# An antibody Fv against a Eubacteriales protein domain

The starting design is an antibody Fv that sits against a helix of its target, a large polyvalent protein-associated domain-containing protein from Eubacteriales (the sequence may be one domain of it). Every structure and outcome here comes from computer models, not measurement.

Target: MEGMFLPVLSHFQNENIWIASDGKLRYQVSPVTVEKEDGTKEELLIGETWEGPWSREFSEIEAVEEFPMTDDGIEELRAWLILESMDINARPDKSLEENMARREAAIQARKDAENKEEEGN

Starting design: VH: EVQLVESGPSLVKPSQTLSLTCSVTGDSIKLGALNWIRKFPGNKLEFMGYIFGTRPIKYKPSLKSRISITRDTSKNQYFLQLNSVTAEDTATYYCARSAVDLDNRRSYIDYWGQGTSVTVSS VL: DIQMTQTTSSLSASLGDGITISCRASQDIGNRLNWYQQKPDGTVKLLIYYADNLHSGVPSRFSGSGSGTDYSLTISNLEQEDIATYFCQQSFISGITFGGGTKLEIK

Numbering is sequential along each chain, not an antibody scheme. H: and L: mark the binder's heavy and light chains; unprefixed residues are the target's.

The helix runs from about Glu75 to Ala90. H:Phe52 rests on Ala79 and Leu83, H:Leu102 on Ala79 and Ile82, and L:Phe92 on Ala90. Salt bridges link H:Arg55 to Glu65 and Glu76, H:Lys58 to Asp87, and H:Arg105 to Asp22. Each variant is made from, and compared with, the best design so far.

## The helix face and its rim

How would you characterise the impact of H:L102E on the bound state?

Prediction: It is destabilised. In CDR-H3, H:Leu102 covers Ala79 and Ile82, whereas glutamate finds no lasting partner. A carboxylate probably suits this nonpolar patch poorly. Leucine stays.

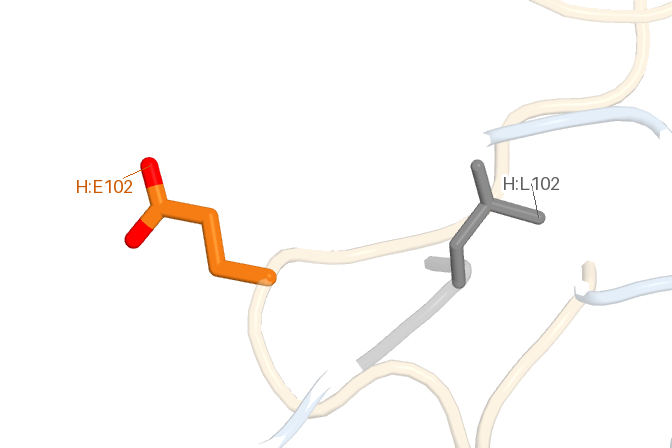
H:L102E with the old binder laid onto the new pose, the old side chain gray and the new orange; target residues, blue in close-ups, are too distant to appear here. Only one of the repeated predictions is pictured each time, with dashes for its possible hydrogen bonds; only those that persist from model to model count as bonds in the text.

Do H:K30P and H:F52L improve complementarity with the target?

Prediction: Yes, binding improves, and both are kept. Position 30, in CDR-H1, makes no steady contact before or after. In CDR-H2, H:Leu52 retains Leu83 but gives up Ala79, while the backbone of L:Ile93 gains a hydrogen bond to Asp87. A smaller hydrophobe may let the helix settle differently, but neither substitution can be credited alone.

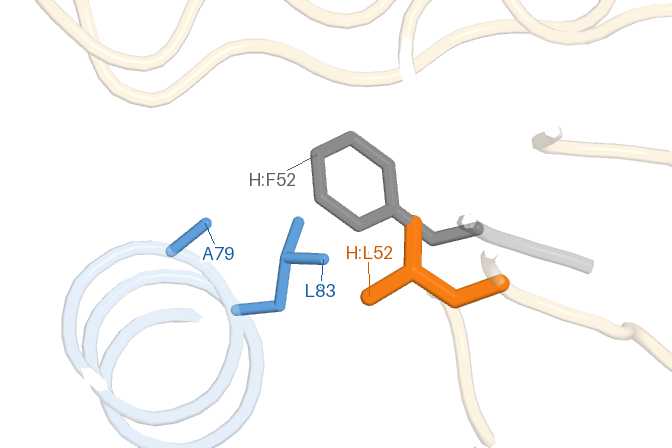
H:F52L beside target Ala79 and Leu83.

Does L:Y50F make the association less stable?

Prediction: No, stability is about the same. L:Tyr50, in CDR-L2, only grazes Met86, and phenylalanine has no steady contact, so the hydroxyl seems to matter little. Tyrosine is retained.

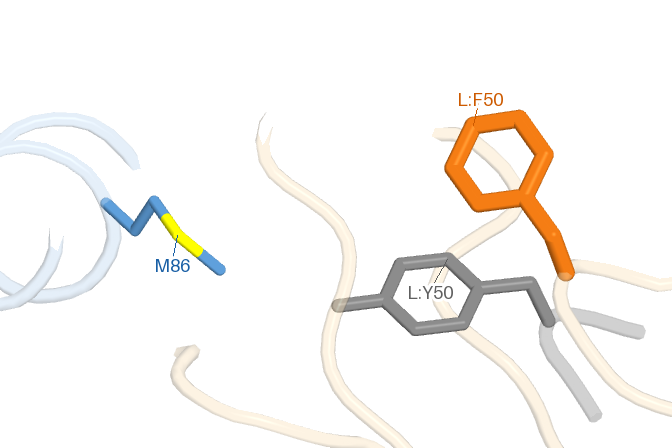
L:Y50F near target Met86.

## Polar contacts flanking the helix

Suppose H:R105Y were introduced. What would happen to binding?

Prediction: It would probably weaken. In CDR-H3, H:Arg105 pairs with Asp22, hydrogen-bonds to Ser85 and lies against Ile82 and Met86. Tyrosine keeps that packing and reaches Gly3 and Met4, but offers Asp22 only a neutral hydrogen bond. In this pose, the extra contacts apparently cannot repay the lost salt bridge. Arginine stays.

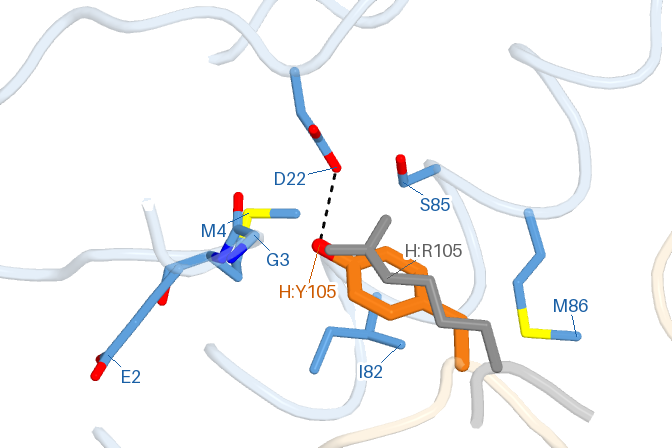
H:R105Y among target Gly3, Met4, Asp22, Ile82, Ser85 and Met86.

What's the effect of H:R55N with L:I93H on binding?

Prediction: Negative, so neither is kept. In CDR-H2, asparagine preserves the hydrogen bond to the Glu66 backbone but loses arginine's Glu76 salt bridge and Phe67 packing. In CDR-L3, histidine trades isoleucine's Leu83 contact and backbone bond to Asp87 for packing against Asp87 and Ala90. Either loss could be responsible.

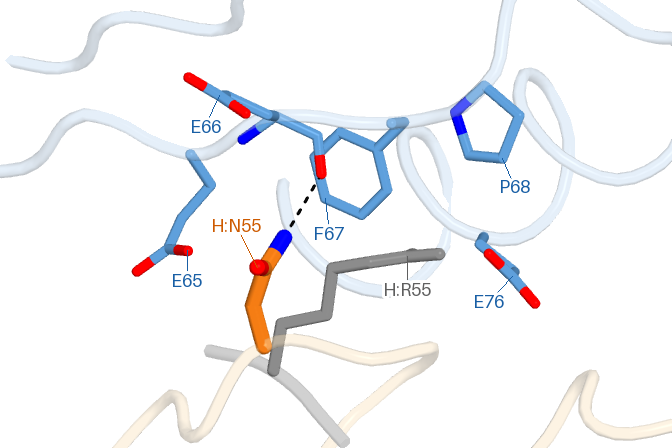
H:R55N near target Glu66, Phe67 and Glu76.

Judge the H:R105I, L:S94Y variant: does binding drop?

Prediction: Yes, steeply, and the pair is discarded. No reliable pose emerges, so explanations are tentative. Isoleucine cannot make arginine's polar contacts with Asp22 and Ser85, and tyrosine may be too large where L:Ser94, in CDR-L3, hydrogen-bonds to Asp87.

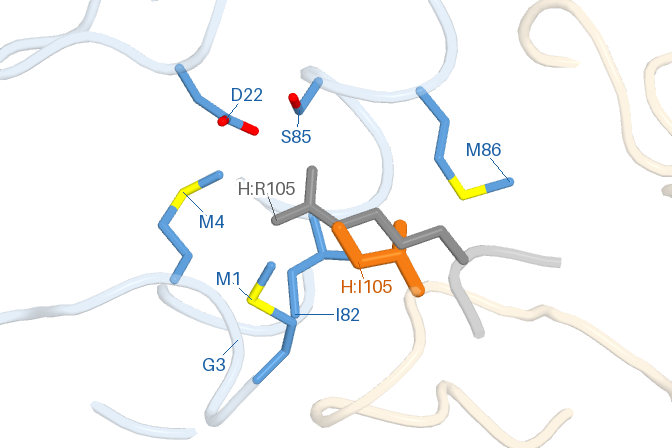
H:R105I with target Asp22, Ile82, Ser85 and Met86.

How would you characterise the combined impact of H:R55G, H:L102Q and H:S107L?

Prediction: The bound state is greatly destabilised, and none is kept. The model cannot place this variant with confidence. Glycine removes the side chain that reaches Glu76, glutamine makes the contact with Ala79 and Ile82 polar, and leucine enlarges a CDR-H3 serine that just brushes Leu83 and Met86. Their shares of the loss are unknown.

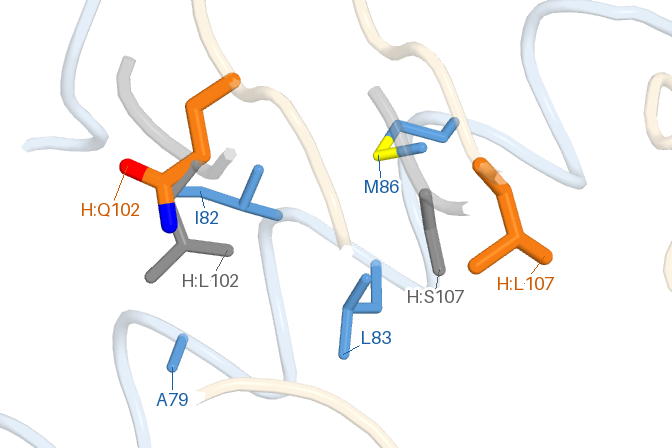
H:L102Q and H:S107L laid onto the earlier design's pose, with target Ala79, Ile82, Leu83 and Met86.

## CDR-H2 and CDR-H3 along the helix

Does H:P56I improve complementarity?

Prediction: Yes, binding improves, and the substitution is kept. In CDR-H2, proline hardly reaches Glu65, whereas isoleucine nestles against Glu76, Ala79 and Trp80, plausibly burying more nonpolar surface. The pose shifts: H:Thr54 and the H:Arg55 backbone now hydrogen-bond to Glu76, and H:Arg105 lets go of Asp22 and Ser85.

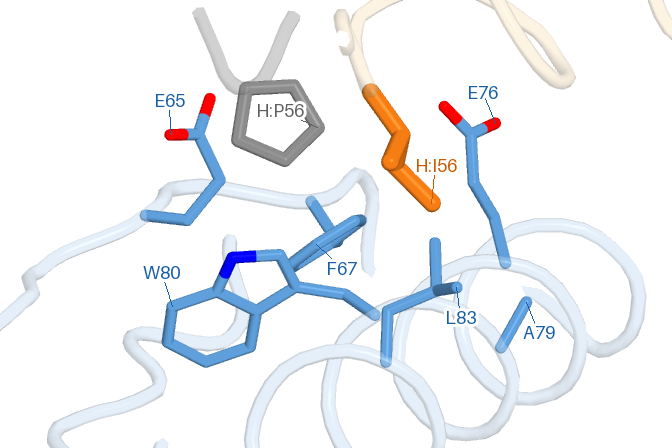
H:P56I with target Glu65, Glu76, Ala79 and Trp80.

Do H:R105Q and H:S107T make the association less stable?

Prediction: No, it becomes more stable, and both are carried forward. Glutamine lies against Gly3 and Ile82, while threonine, unlike serine, packs against Met86, which arginine previously covered. With the Asp22 salt bridge already gone, the charge at 105 may have become dispensable. The two effects cannot be separated.

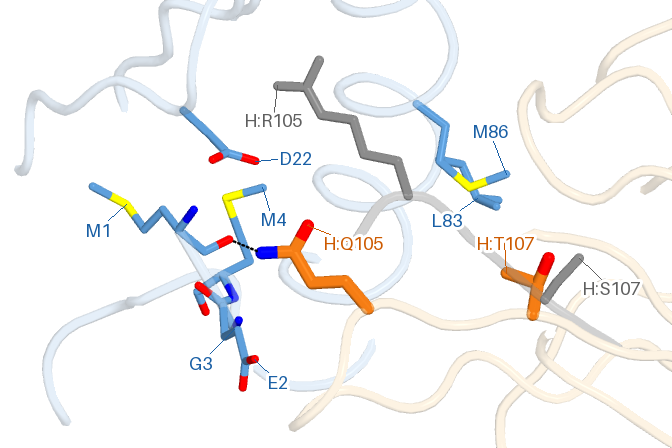
H:R105Q and H:S107T with target Gly3, Asp22 and Met86, the old binder laid onto the new pose.

## The helix face and its far end

Suppose H:S98M, L:H55Y and L:F92Y were introduced. What would happen to binding?

Prediction: It would likely improve, so all three are adopted. H:Met98, in CDR-H3, skims Leu83, which serine does not; L:Tyr55, in CDR-L2, stays clear of the target like histidine; and L:Tyr92, in CDR-L3, keeps the ring on Ala90. H:Val100 gains packing against Leu83, but these small changes do not clearly explain the result.

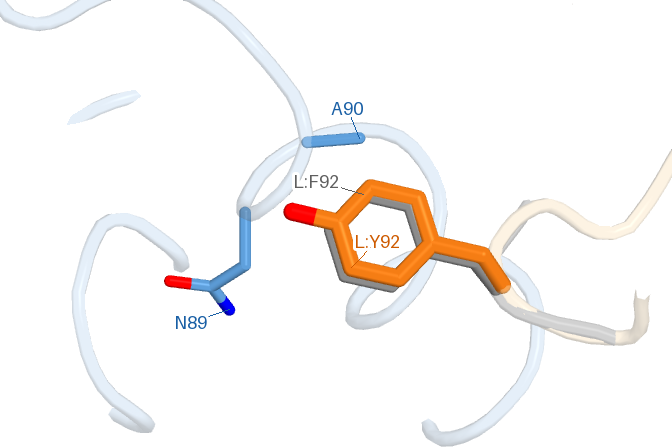
L:F92Y beside target Asn89 and Ala90.

What's the effect of H:Y50F with H:L52P?

Prediction: Negative, strongly so; both are dropped. No dependable pose is found. Beforehand, H:Tyr50 rests on Leu83 and H:Leu52 on Ala79 and Trp80. Proline may distort CDR-H2, though the missing tyrosine hydroxyl could also matter.

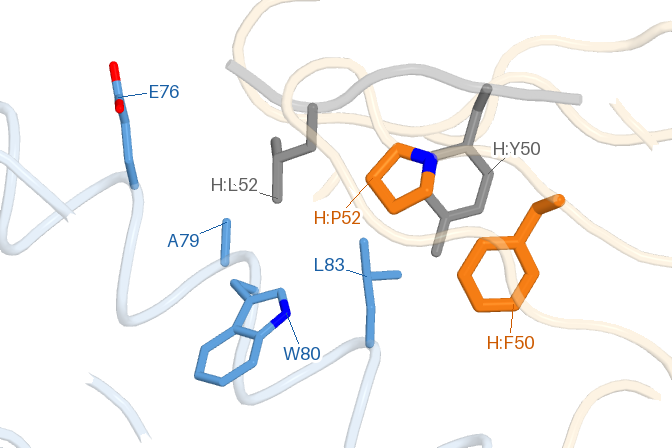
H:L52P and H:Y50F with target Ala79, Trp80 and Leu83.

Judge the H:L31R, H:L52F, H:D103S variant: does binding drop?

Prediction: Yes, it drops, and none is retained. In CDR-H1, H:Arg31 gains a salt bridge to Glu75 but loses leucine's Ala79 contact, and H:Phe52 spreads onto Glu76 and Leu83. Meanwhile, H:Ser103 lacks aspartate's backbone hydrogen bond to Gly3, and H:Leu102 loses its own to Arg78. A loosened CDR-H3 may outweigh the gains.

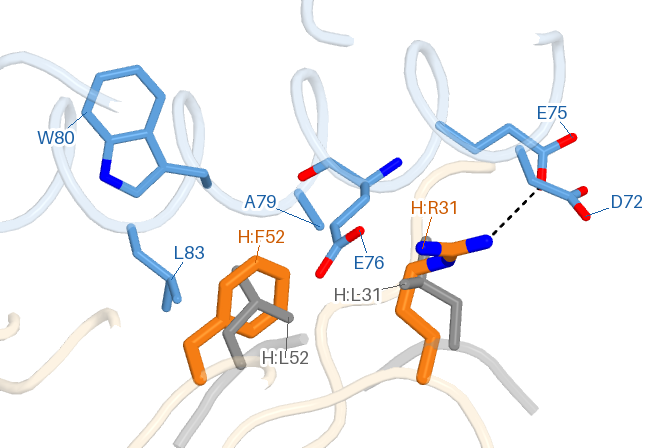
H:L52F and H:L31R with target Glu75, Glu76, Ala79, Trp80 and Leu83.

How would you characterise the impact of H:L102Y with L:Y92S?

Prediction: The bound state is greatly destabilised, so both are rejected. H:Leu102 lies against Glu75, Arg78 and Ala79. Tyrosine keeps Arg78 packing but loses the backbone bond there and turns toward Gly3, Met4, Phe5 and Ile82. L:Ser92 leaves Ala90 uncovered. Too much bulk at one site and too little at the other could both contribute.

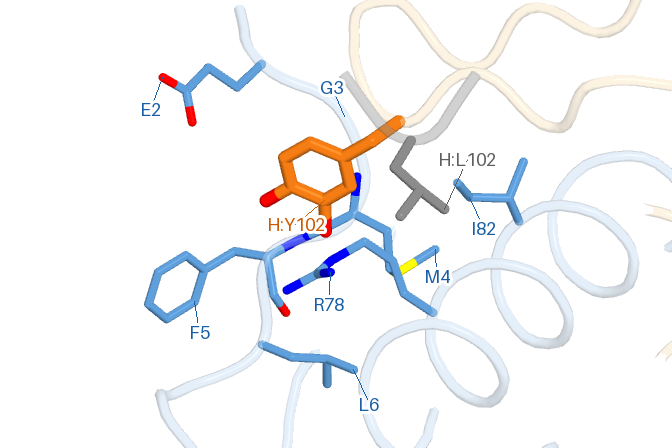
H:L102Y among target Gly3, Met4, Phe5, Arg78 and Ile82.

Do L:Y92W and L:G95Q improve complementarity?

Prediction: No, binding is essentially unchanged, and neither is adopted. Tryptophan covers Ala90 as tyrosine does, suggesting that either ring serves. Nearby in CDR-L3, glycine barely meets Asp87, and glutamine finds no steady partner.

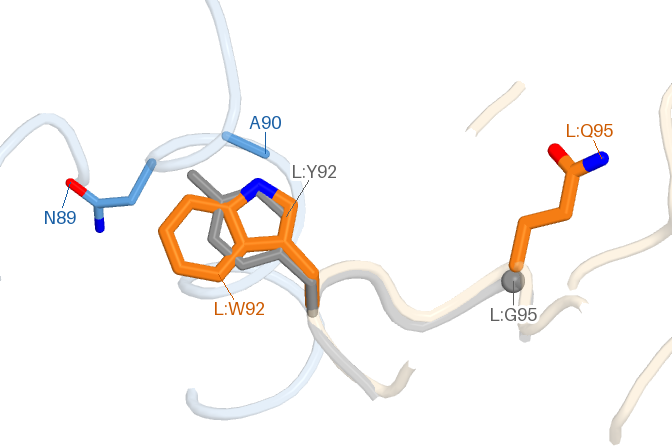
L:Y92W and L:G95Q near target Asn89 and Ala90.

Do H:L52T and H:L102V make the association less stable?

Prediction: Yes, far less stable, and both leucines stay. Threonine loses Ala79 and Trp80 and only grazes Leu83. Valine still packs on Arg78 and Ala79 and adds Ile82, but loses Glu75 and the backbone bond to Arg78. These shorter, beta-branched side chains may lack leucine's reach, though neither is tested alone.

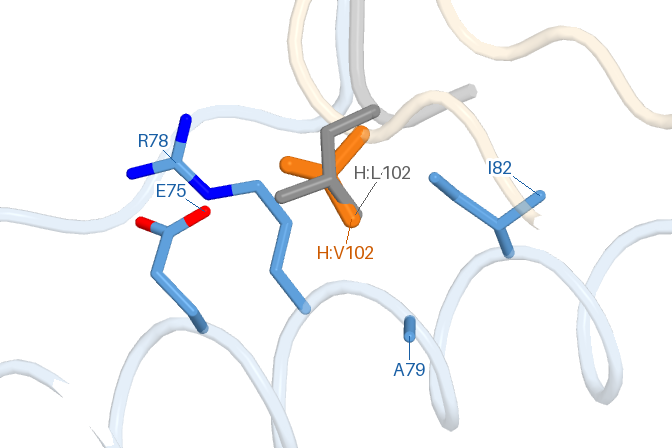
H:L102V with target Glu75, Arg78, Ala79 and Ile82.

## The whole interface

The best design carries H:K30P, H:F52L, H:P56I, H:S98M, H:R105Q, H:S107T, L:H55Y and L:F92Y. It is predicted to bind far better than the start, with a confidently modelled interface.

Final design: VH: EVQLVESGPSLVKPSQTLSLTCSVTGDSIPLGALNWIRKFPGNKLEFMGYILGTRIIKYKPSLKSRISITRDTSKNQYFLQLNSVTAEDTATYYCARMAVDLDNQRTYIDYWGQGTSVTVSS VL: DIQMTQTTSSLSASLGDGITISCRASQDIGNRLNWYQQKPDGTVKLLIYYADNLYSGVPSRFSGSGSGTDYSLTISNLEQEDIATYFCQQSYISGITFGGGTKLEIK

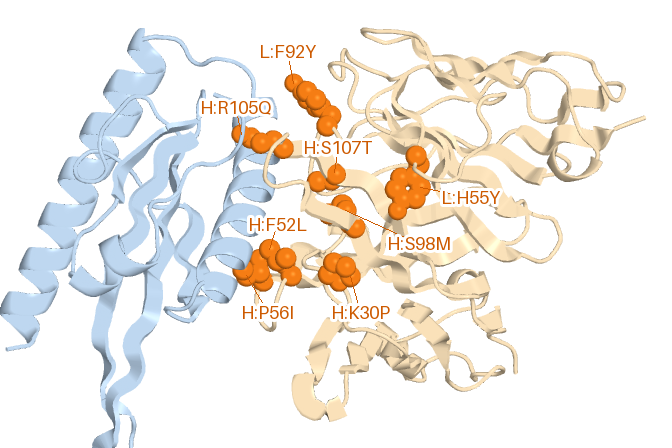
The final complex, target pale blue and binder pale orange, with side chains that differ from the start as orange spheres.

The predictions favor nonpolar coverage of the helix face formed by Ala79, Trp80, Ile82, Leu83 and Met86. H:Leu31, H:Tyr50, H:Leu52, H:Ile56, H:Val100, H:Leu102 and H:Thr107 supply it, with H:Ile56 also reaching Phe67. Isoleucine at H:56 and leucine at H:102 have the most direct support, from single substitutions. An aromatic ring at L:92 suits Ala90.

Polar contacts frame this face: H:Lys58 and L:Ser94 hold Asp87, the H:Leu102 backbone bonds to Arg78, and H:Gln105 and the H:Asp103 backbone bond to Gly3. Position H:105 appears to suit a flexible polar side chain, arginine or glutamine depending on the pose.

The predictions disfavor an acid at H:102 and, in the earlier pose, tyrosine at H:105. More tentatively, since the evidence comes from combined substitutions, they argue against other replacements for the leucines at H:52 and H:102, shortening H:Arg55, enlarging L:Ser94 or removing the ring at L:92.